The target is an anti-sigma factor antagonist from an unclassified bacterium. Its binding site spans helical surfaces and neighbouring loops, which a 94-residue minibinder meets with its strands and loops. All structures and outcomes here are computed predictions, untested by experiment.

Target sequence: MEFKLEERSQGDVVVLDVRGNLDVQSAPTLKVRLDSLVNFGHQKIVLNLSDVGFIDSTGVGSLIYAQKIINPIKGGLRIIGITPRNLNVFSVMNLTDVFSIMKTEEAAVGSFHRDDSTVH

Starting binder: MITLKELAELIEEAVKKAKSKDPEEALEIIKKVMKENGYGHLRLELDESYTVPRKNGSILDIDFYKVVDENGRVVATALITDGSDTVYVDVLDQ

In silico complex, binder last:
Amino acid sequence: MEFKLEERSQGDVVVLDVRGNLDVQSAPTLKVRLDSLVNFGHQKIVLNLSDVGFIDSTGVGSLIYAQKIINPIKGGLRIIGITPRNLNVFSVMNLTDVFSIMKTEEAAVGSFHRDDSTVH
Amino acid sequence: MITLKELAELIEEAVKKAKSKDPEEALEIIKKVMKENGYGHLRLELDESYTVPRKNGSILDIDFYKVVDENGRVVATALITDGSDTVYVDVLDQ
């Protein structure tokens, strides 16, 4: 199974479609692409994991890396499309509450424009 | 002699049973289980460390280790957090 990354734009939000396995062999490719996006000034990034078959601990590490390099004040990282099997990987590692996991691309993109603090 | 996959399961069980949230204590448990099961020749090498906030505002330290044999070949990876009594060990499919 070949690992692939495809970029899409939804306004100022980048949606990155991840296909294949996210593991020791592919994690560097994801990190390099994320570094590039951040270096070009992208601040609102959605990772679509719906076509990811397997995530191991190294793959989780690349997602932690992404969370760290993307400034949450200016935007942040959103994860969509995670399968129940791959979500369980996060749960076993007690990392579920580190990530912003959304049900749909629309919800993830909207979260960058929705002001949940309107009830200040 | 048990397989690496069985060793990984024993490690995860042993750390969880000890209920340790101290990464150094977890490392010592991992080393002890490896030695007790004929894998004392394997070494843990720190690969990456991260510090990230949880949604509740607490800080989580995360350490990723490589498990290497005497030739430097990576045979597994391990994830250890300072806020969990659980470690996660992946045996590499090689």

Residues belong to the binder unless marked as the target's. Each variant is made from, and compared with, the current lead, initially the starting binder.

Q: E48 forms a salt bridge with target K31, while D90 lies against target D56 and hydrogen-bonds to target S57. Is E48N/D90P worth synthesizing for tighter binding?

A: No, it is predicted to bind worse, and no reliable pose emerges. Asparagine lacks the charge for a salt bridge, and proline lacks a polar side chain and fits strands poorly, so either could be responsible.

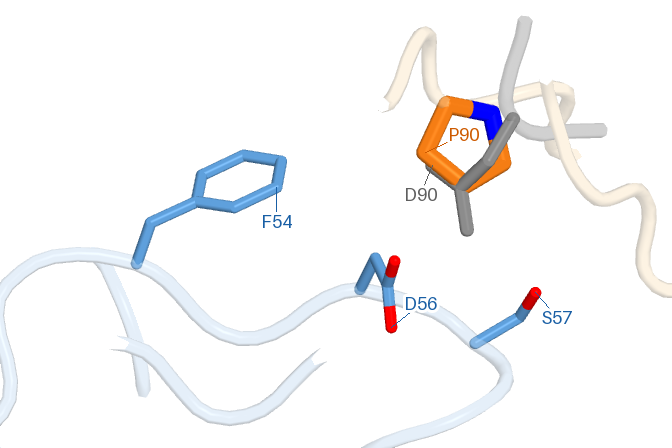
D90P near target F54, D56 and S57, with the old side chain gray, the new one orange and target residues blue. Here and below, any dashes link polar atoms that lie close in one sampled model; the text follows the consensus of the predictions, so the two can differ.

Q: L60 grazes target L95 and V98, and A78 makes no lasting target contact. What does L60I/A78L do to binding?

A: It strengthens predicted binding and becomes the current lead. Neither position gains a contact, and T51 loses a backbone hydrogen bond to target K68, so contacts don't explain the gain. The swaps may steady the binder's own sheet.

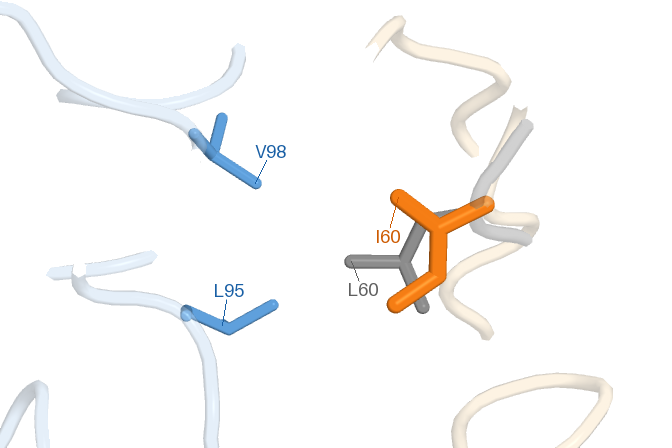
L60I beside target L95 and V98.

Q: L44 has no stable target contact, T77 hydrogen-bonds to target S57, and Y88 rests on target V92 and M93. With L44I/T77N/Y88L, would binding suffer?

A: No, it is expected to improve, and this variant takes the lead. N77 bonds to target T58, and L88 meets target D56 and S57. L79 reaches target V60 and T81 bonds to target M93's backbone, though E48's salt bridge is among the losses. The smaller leucine may let the sheet settle closer, but no swap is isolated.

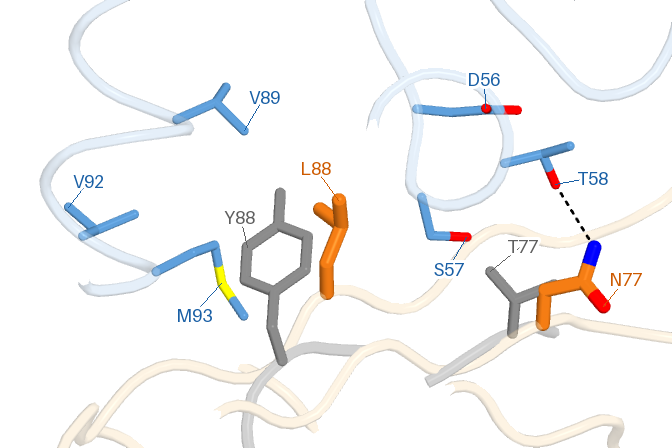
Y88L and T77N among target D56, S57, T58, V92 and M93.

Q: D90 hydrogen-bonds to target S57 despite the like charge of target D56 nearby, and L92 touches target V24. Where does D90Q/L92R stand against the current lead?

A: Far behind in predicted binding. Q90 keeps the hydrogen bonds and R92 still meets target V24, but I60 and D82 lose hold of target N94. Removing the repulsion is not enough here; the longer side chains may shift the sheet.

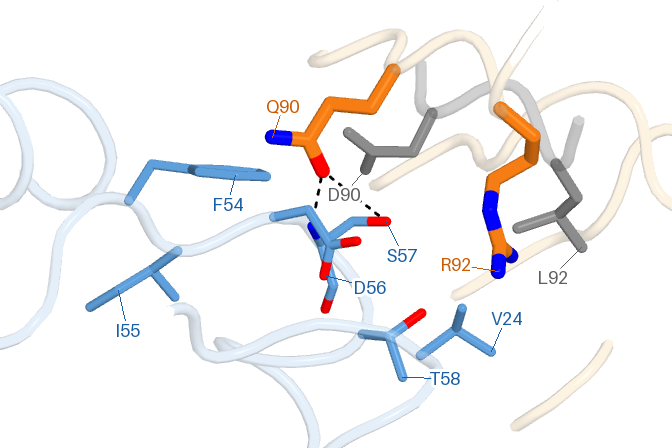
D90Q and L92R near target V24, D56 and S57.

Q: V89 has no lasting target contact, while D90 engages target D56 and S57. Is V89A/D90Y worth making for a tighter binder?

A: No, it is predicted to bind far worse, with no dependable pose. Tyrosine may be too bulky for the aspartate's spot, and alanine may weaken the strand.

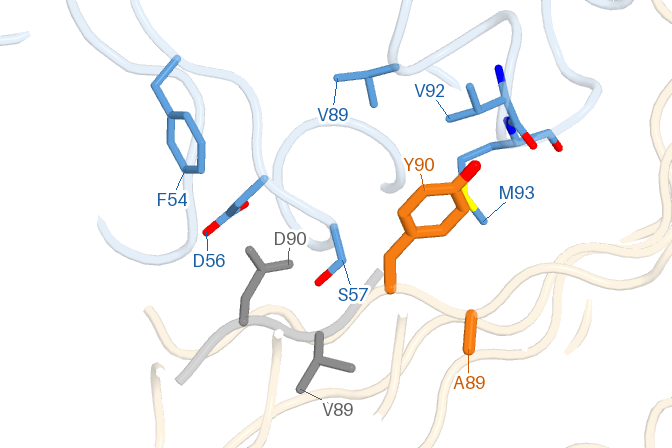
D90Y and V89A, laid onto the earlier design's pose, near target D56, S57 and V89.

Q: V52 contacts target K68 and V98, and F64 lies over target G61. How does V52M/F64L affect binding?

A: It strengthens modelled binding and becomes the current lead. M52 spreads across target I64, Q67 and K68, L64 meets target S57, and E48 regains its salt bridge. Flexible methionine plausibly follows the helix surface while leucine takes less room, though the credit cannot be divided.

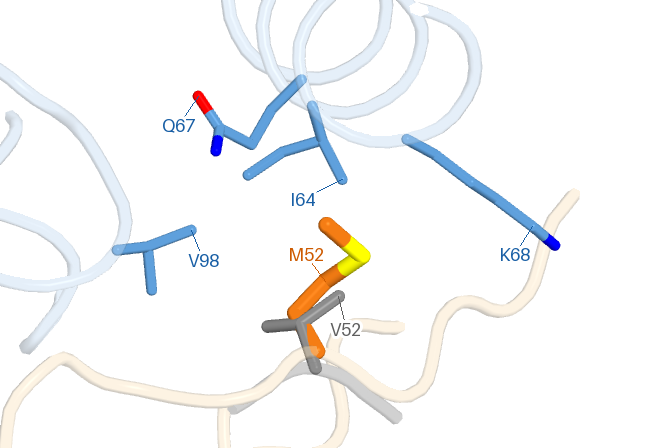
V52M with target I64, Q67, K68 and V98.

Q: K55 touches target D97 and pairs with its backbone, L79 covers target S57, V60 and M93, and L92 meets target V24. Would K55M/L79Y/L92E hurt binding?

A: Yes, predicted binding suffers badly, and the binder cannot be placed with confidence. Tyrosine may overfill the space at 79, or glutamate may suit the nonpolar target V24 poorly.

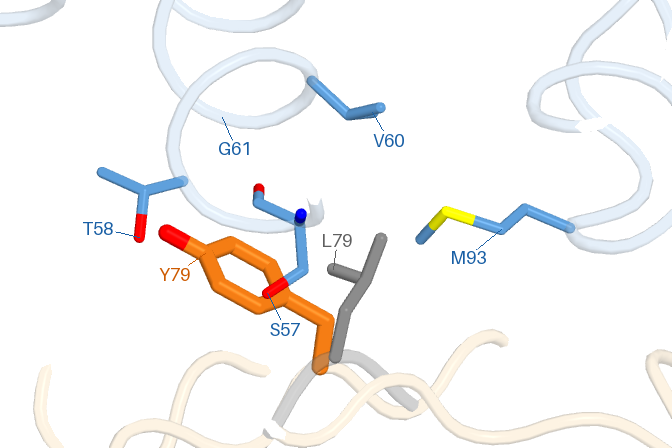
L79Y near target S57, V60 and M93.

Q: Y50 lies along target I64, Y65 and K68, D63 has no stable target contact, and D90 bonds to target S57. Where does Y50F/D63E/D90Y place against the current lead?

A: Behind it in computed binding. F50 keeps only target I64. Y90 touches target D56 and S57 without the hydrogen bonds, and D82's bond to target N94 goes, although G83 gains one. The lost bonds at 90 are a plausible cost.

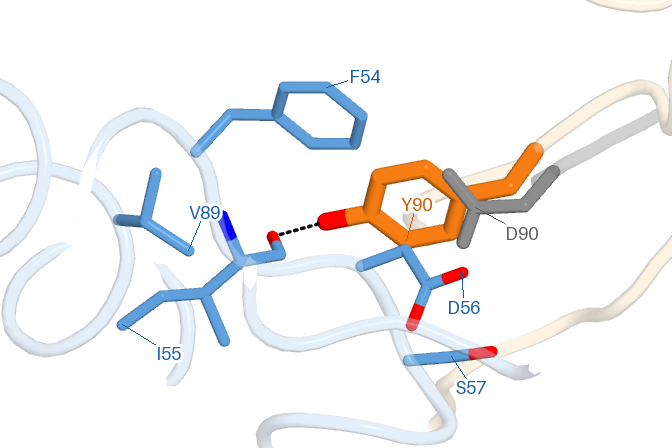
D90Y beside target F54, D56 and S57.

Q: Y50 contacts target I64, Y65 and K68, K55 holds target D97, and D90 engages target D56 and S57. Does Y50H/K55I/D90R merit synthesis for tighter binding?

A: Probably not; predicted binding is about unchanged, so the current lead stays. The pose shifts, with R90 bonding to target N88 and lying across target V89, V92 and M93. H50 bonds to target K68, and I55 keeps the backbone pairing. These gains may offset the loss of D90's bonds and E48's salt bridge.

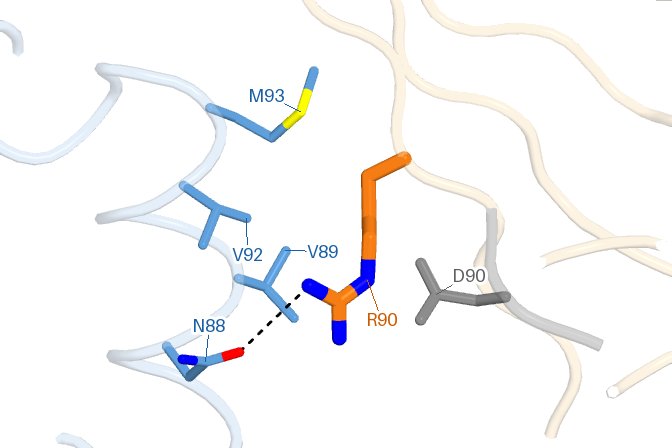
D90R with target N88, V89, V92 and M93, the old binder laid onto the new pose.

Q: R54 rests against target D97, N56 has no lasting target contact, and T86 touches target V92 and M93. What does R54Q/N56L/T86Y do to binding?

A: It greatly weakens predicted binding and leaves no trustworthy pose. Glutamine removes a positive charge beside an acidic residue, and tyrosine may crowd the target helix, but the cause is unresolved.

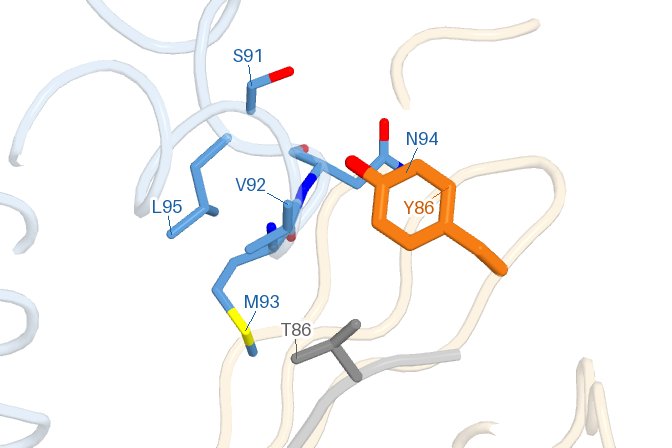
T86Y, laid onto the earlier design's pose, near target V92, M93 and N94.

Q: Y50 lies on target I64, Y65 and K68, while N56 holds no stable target contact. Would binding suffer with Y50F/N56S?

A: No, it is expected to hold steady, leaving the current lead in place. F50 keeps all the tyrosine's partners, and S56 just brushes target D97. The hydroxyl at 50 seems dispensable.

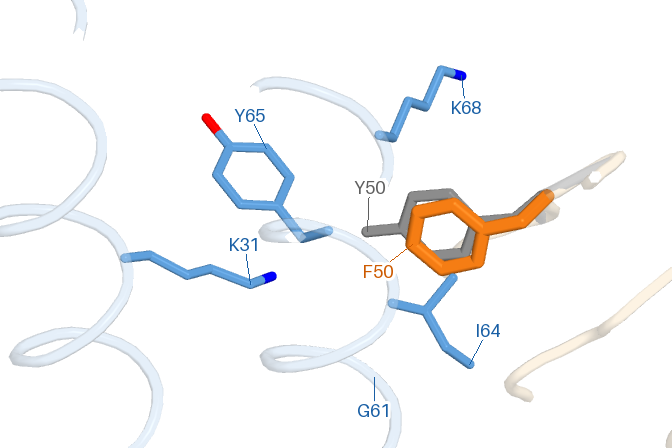
Y50F against target I64, Y65 and K68.

Q: K55 touches target D97 and bonds to it backbone to backbone, while N56 has no lasting partner on the target. How does K55Y/N56T compare with the current lead?

A: About level in modelled binding, so it is not kept. Y55 preserves both interactions, and T56 grazes target D97. A backbone bond needs no particular side chain, which probably explains why both isoleucine and tyrosine serve at 55.

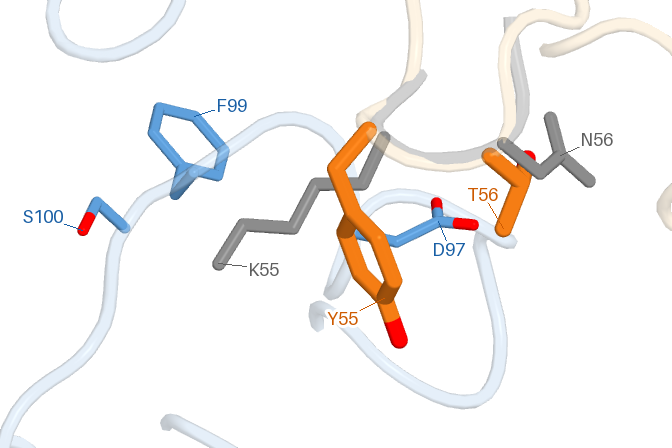
K55Y and N56T near target D97, F99 and S100.

Q: L64, L88 and D90 all meet target S57, with L88 also on target M93 and D90 on target D56. Is L64I/L88I/D90L worth synthesizing to tighten binding?

A: No, it is predicted to bind far worse. I64 keeps its contact, but I88 retains only target M93 and L90 hardly reaches target S57. D82 again loses target N94. Leucine cannot supply aspartate's hydrogen bonds, and isoleucine's branching may shorten the reach at 88.

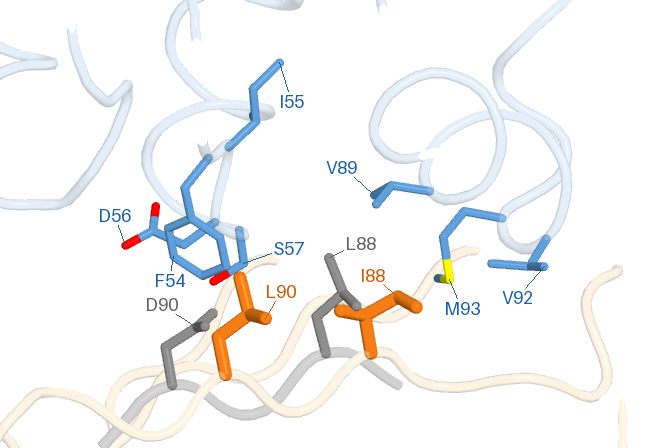
D90L and L88I near target D56, S57 and M93.

Q: M52 spans target I64, Q67 and K68, and R54 leans on target D97. What effect does M52F/R54K have on binding?

A: It sharply weakens predicted binding. F52 adds target V98, but K54 leaves target D97 and only skims target N94, and K55's backbone bond disappears. Either the rigid ring or the loss of arginine's broad tip may dislodge this edge; keeping the charge does not protect it.

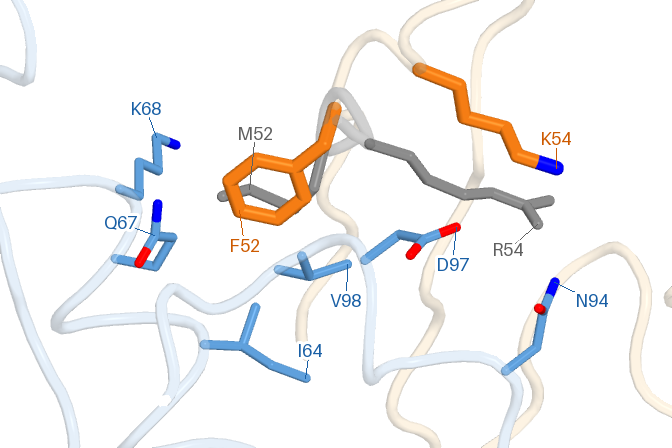
M52F and R54K among target I64, Q67, K68, N94, D97 and V98.

Q: Y50 touches target I64, Y65 and K68, and T86 touches target V92 and M93. Would Y50F/T86N harm binding?

A: No, computed binding stays about the same, and the current lead remains. F50 lets go of target K68 and N86 of target M93, suggesting that these particular contacts matter little.

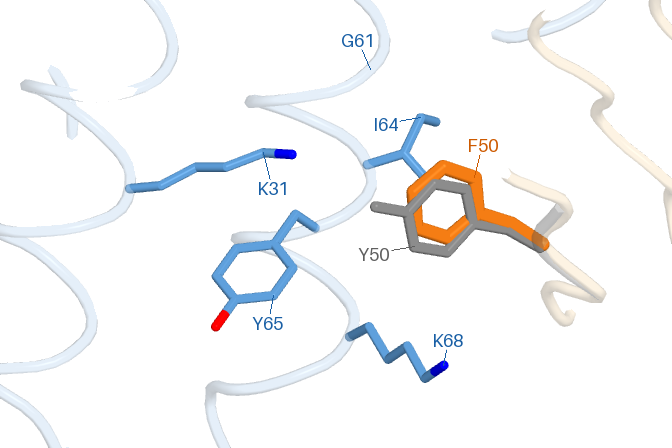
Y50F near target I64, Y65 and K68.

Q: Y50 covers target I64, Y65 and K68, and D90 lies by target D56 while bonding to target S57. Where does Y50F/D90Y stand relative to the current lead?

A: Far behind in predicted binding. F50 keeps target I64 and Y65, but Y90 moves onto target F54 and D56, abandoning target S57, and D82 loses target N94. Since Y50F was tolerated in other pairs, D90Y is the likely cause.

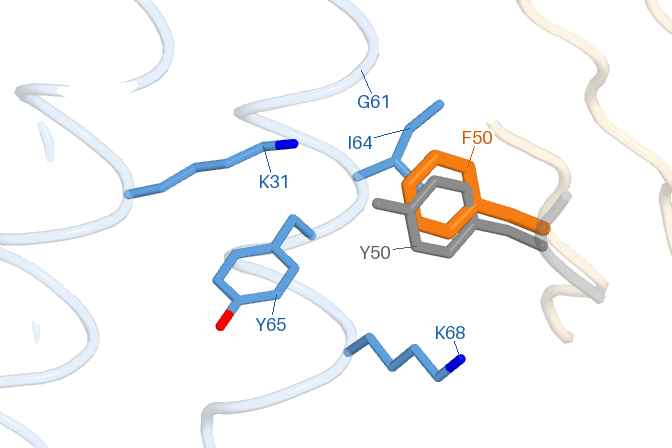
Y50F alongside target I64, Y65 and K68.

Q: N56 makes no lasting target contact, and L88 sits on target S57 and M93. Is N56H/L88Y worth making for stronger binding?

A: No, it is expected to bind worse. H56 only grazes target D97. Y88 adds target D56 and V89 and bonds to target I55's backbone, while T86 loses target V92. The extra contacts do not pay off, perhaps because the ring props the surfaces apart, consistent with the earlier gain that included Y88L.

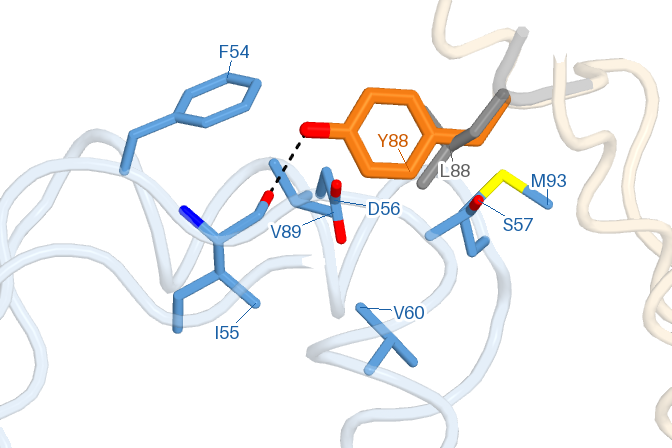
L88Y among target I55, D56, S57, V89 and M93.

Q: L79 contacts target S57, V60 and M93, and G83 lightly brushes target N94. What does L79T/G83S do to binding?

A: It weakens predicted binding greatly. S83 gains a backbone bond to target N94, but T79 keeps only target M93, and I60, L64 and T81 all lose contacts. Threonine is probably too small and polar for this spot, though replacing glycine may also strain the loop.

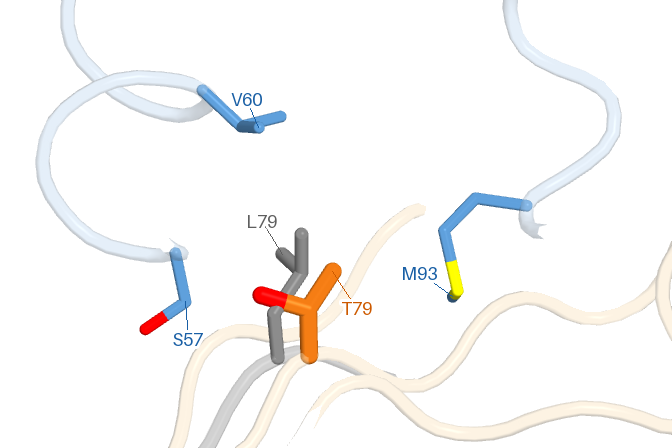
L79T near target S57, V60 and M93.

Q: Y50 rests on target I64, Y65 and K68, and D90 bonds to both the side chain and backbone of target S57. With Y50M/D90N, would binding suffer?

A: Yes, severely, according to the prediction. M50 keeps only target I64, N90 bonds only to target S57's backbone, and D82 loses target N94. The missing ring, the missing carboxylate or both could be responsible.

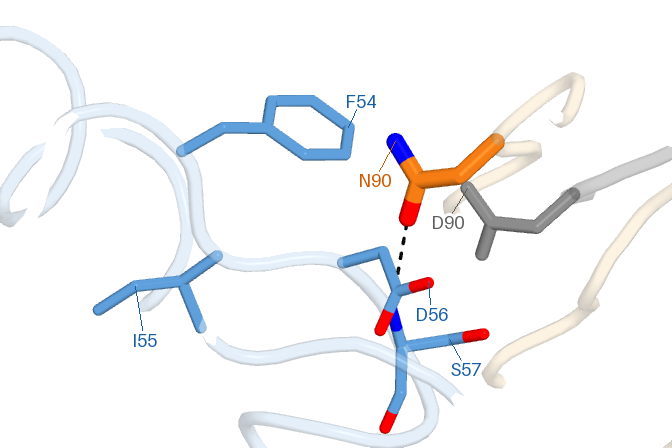
D90N beside target D56 and S57.

The best design overall carries L44I/V52M/L60I/F64L/T77N/A78L/Y88L. It has a confidently modelled interface and is predicted to bind far better than the starting binder.

Final binder: MITLKELAELIEEAVKKAKSKDPEEALEIIKKVMKENGYGHLRIELDESYTMPRKNGSIIDIDLYKVVDENGRVVANLLITDGSDTVLVDVLDQ

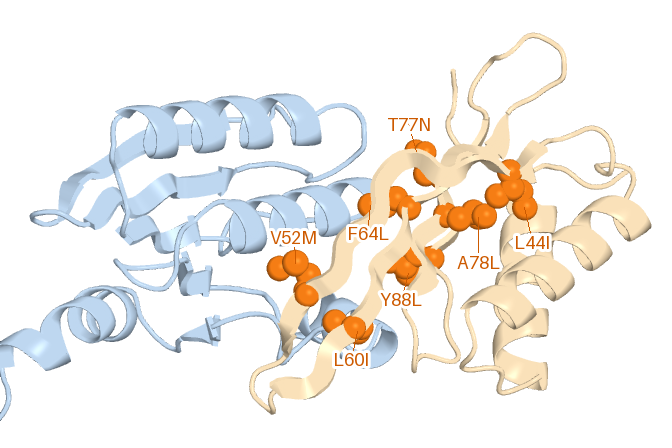
The final complex, with the target pale blue, the binder pale orange and side chains that differ from the start as orange spheres.

The predictions favor medium-sized nonpolar side chains at the centre: leucines at 64, 79 and 88 around target S57, V60 and M93, and I62 against target I64 and L95. Along the target helix bearing I64 and K68, they favor flexible methionine at 52 and tolerate tyrosine, phenylalanine or histidine at 50.

Polar contacts frame this patch, with E48 paired to target K31, N77 to target T58, T81 to target M93 and D82 to target N94. Aspartate is favored at 90 for its bonds to target S57, despite the nearby negative charge; only the arginine variant kept pace, in a shifted pose. By target D97, the predictions favor arginine at 54 and an intact backbone bond at 55, where the side chain can vary.

They argue against tyrosine at 79, 88 or 90, threonine at 79, and charge at 92, where leucine meets target V24. Because every swap came with others, these preferences remain inferences.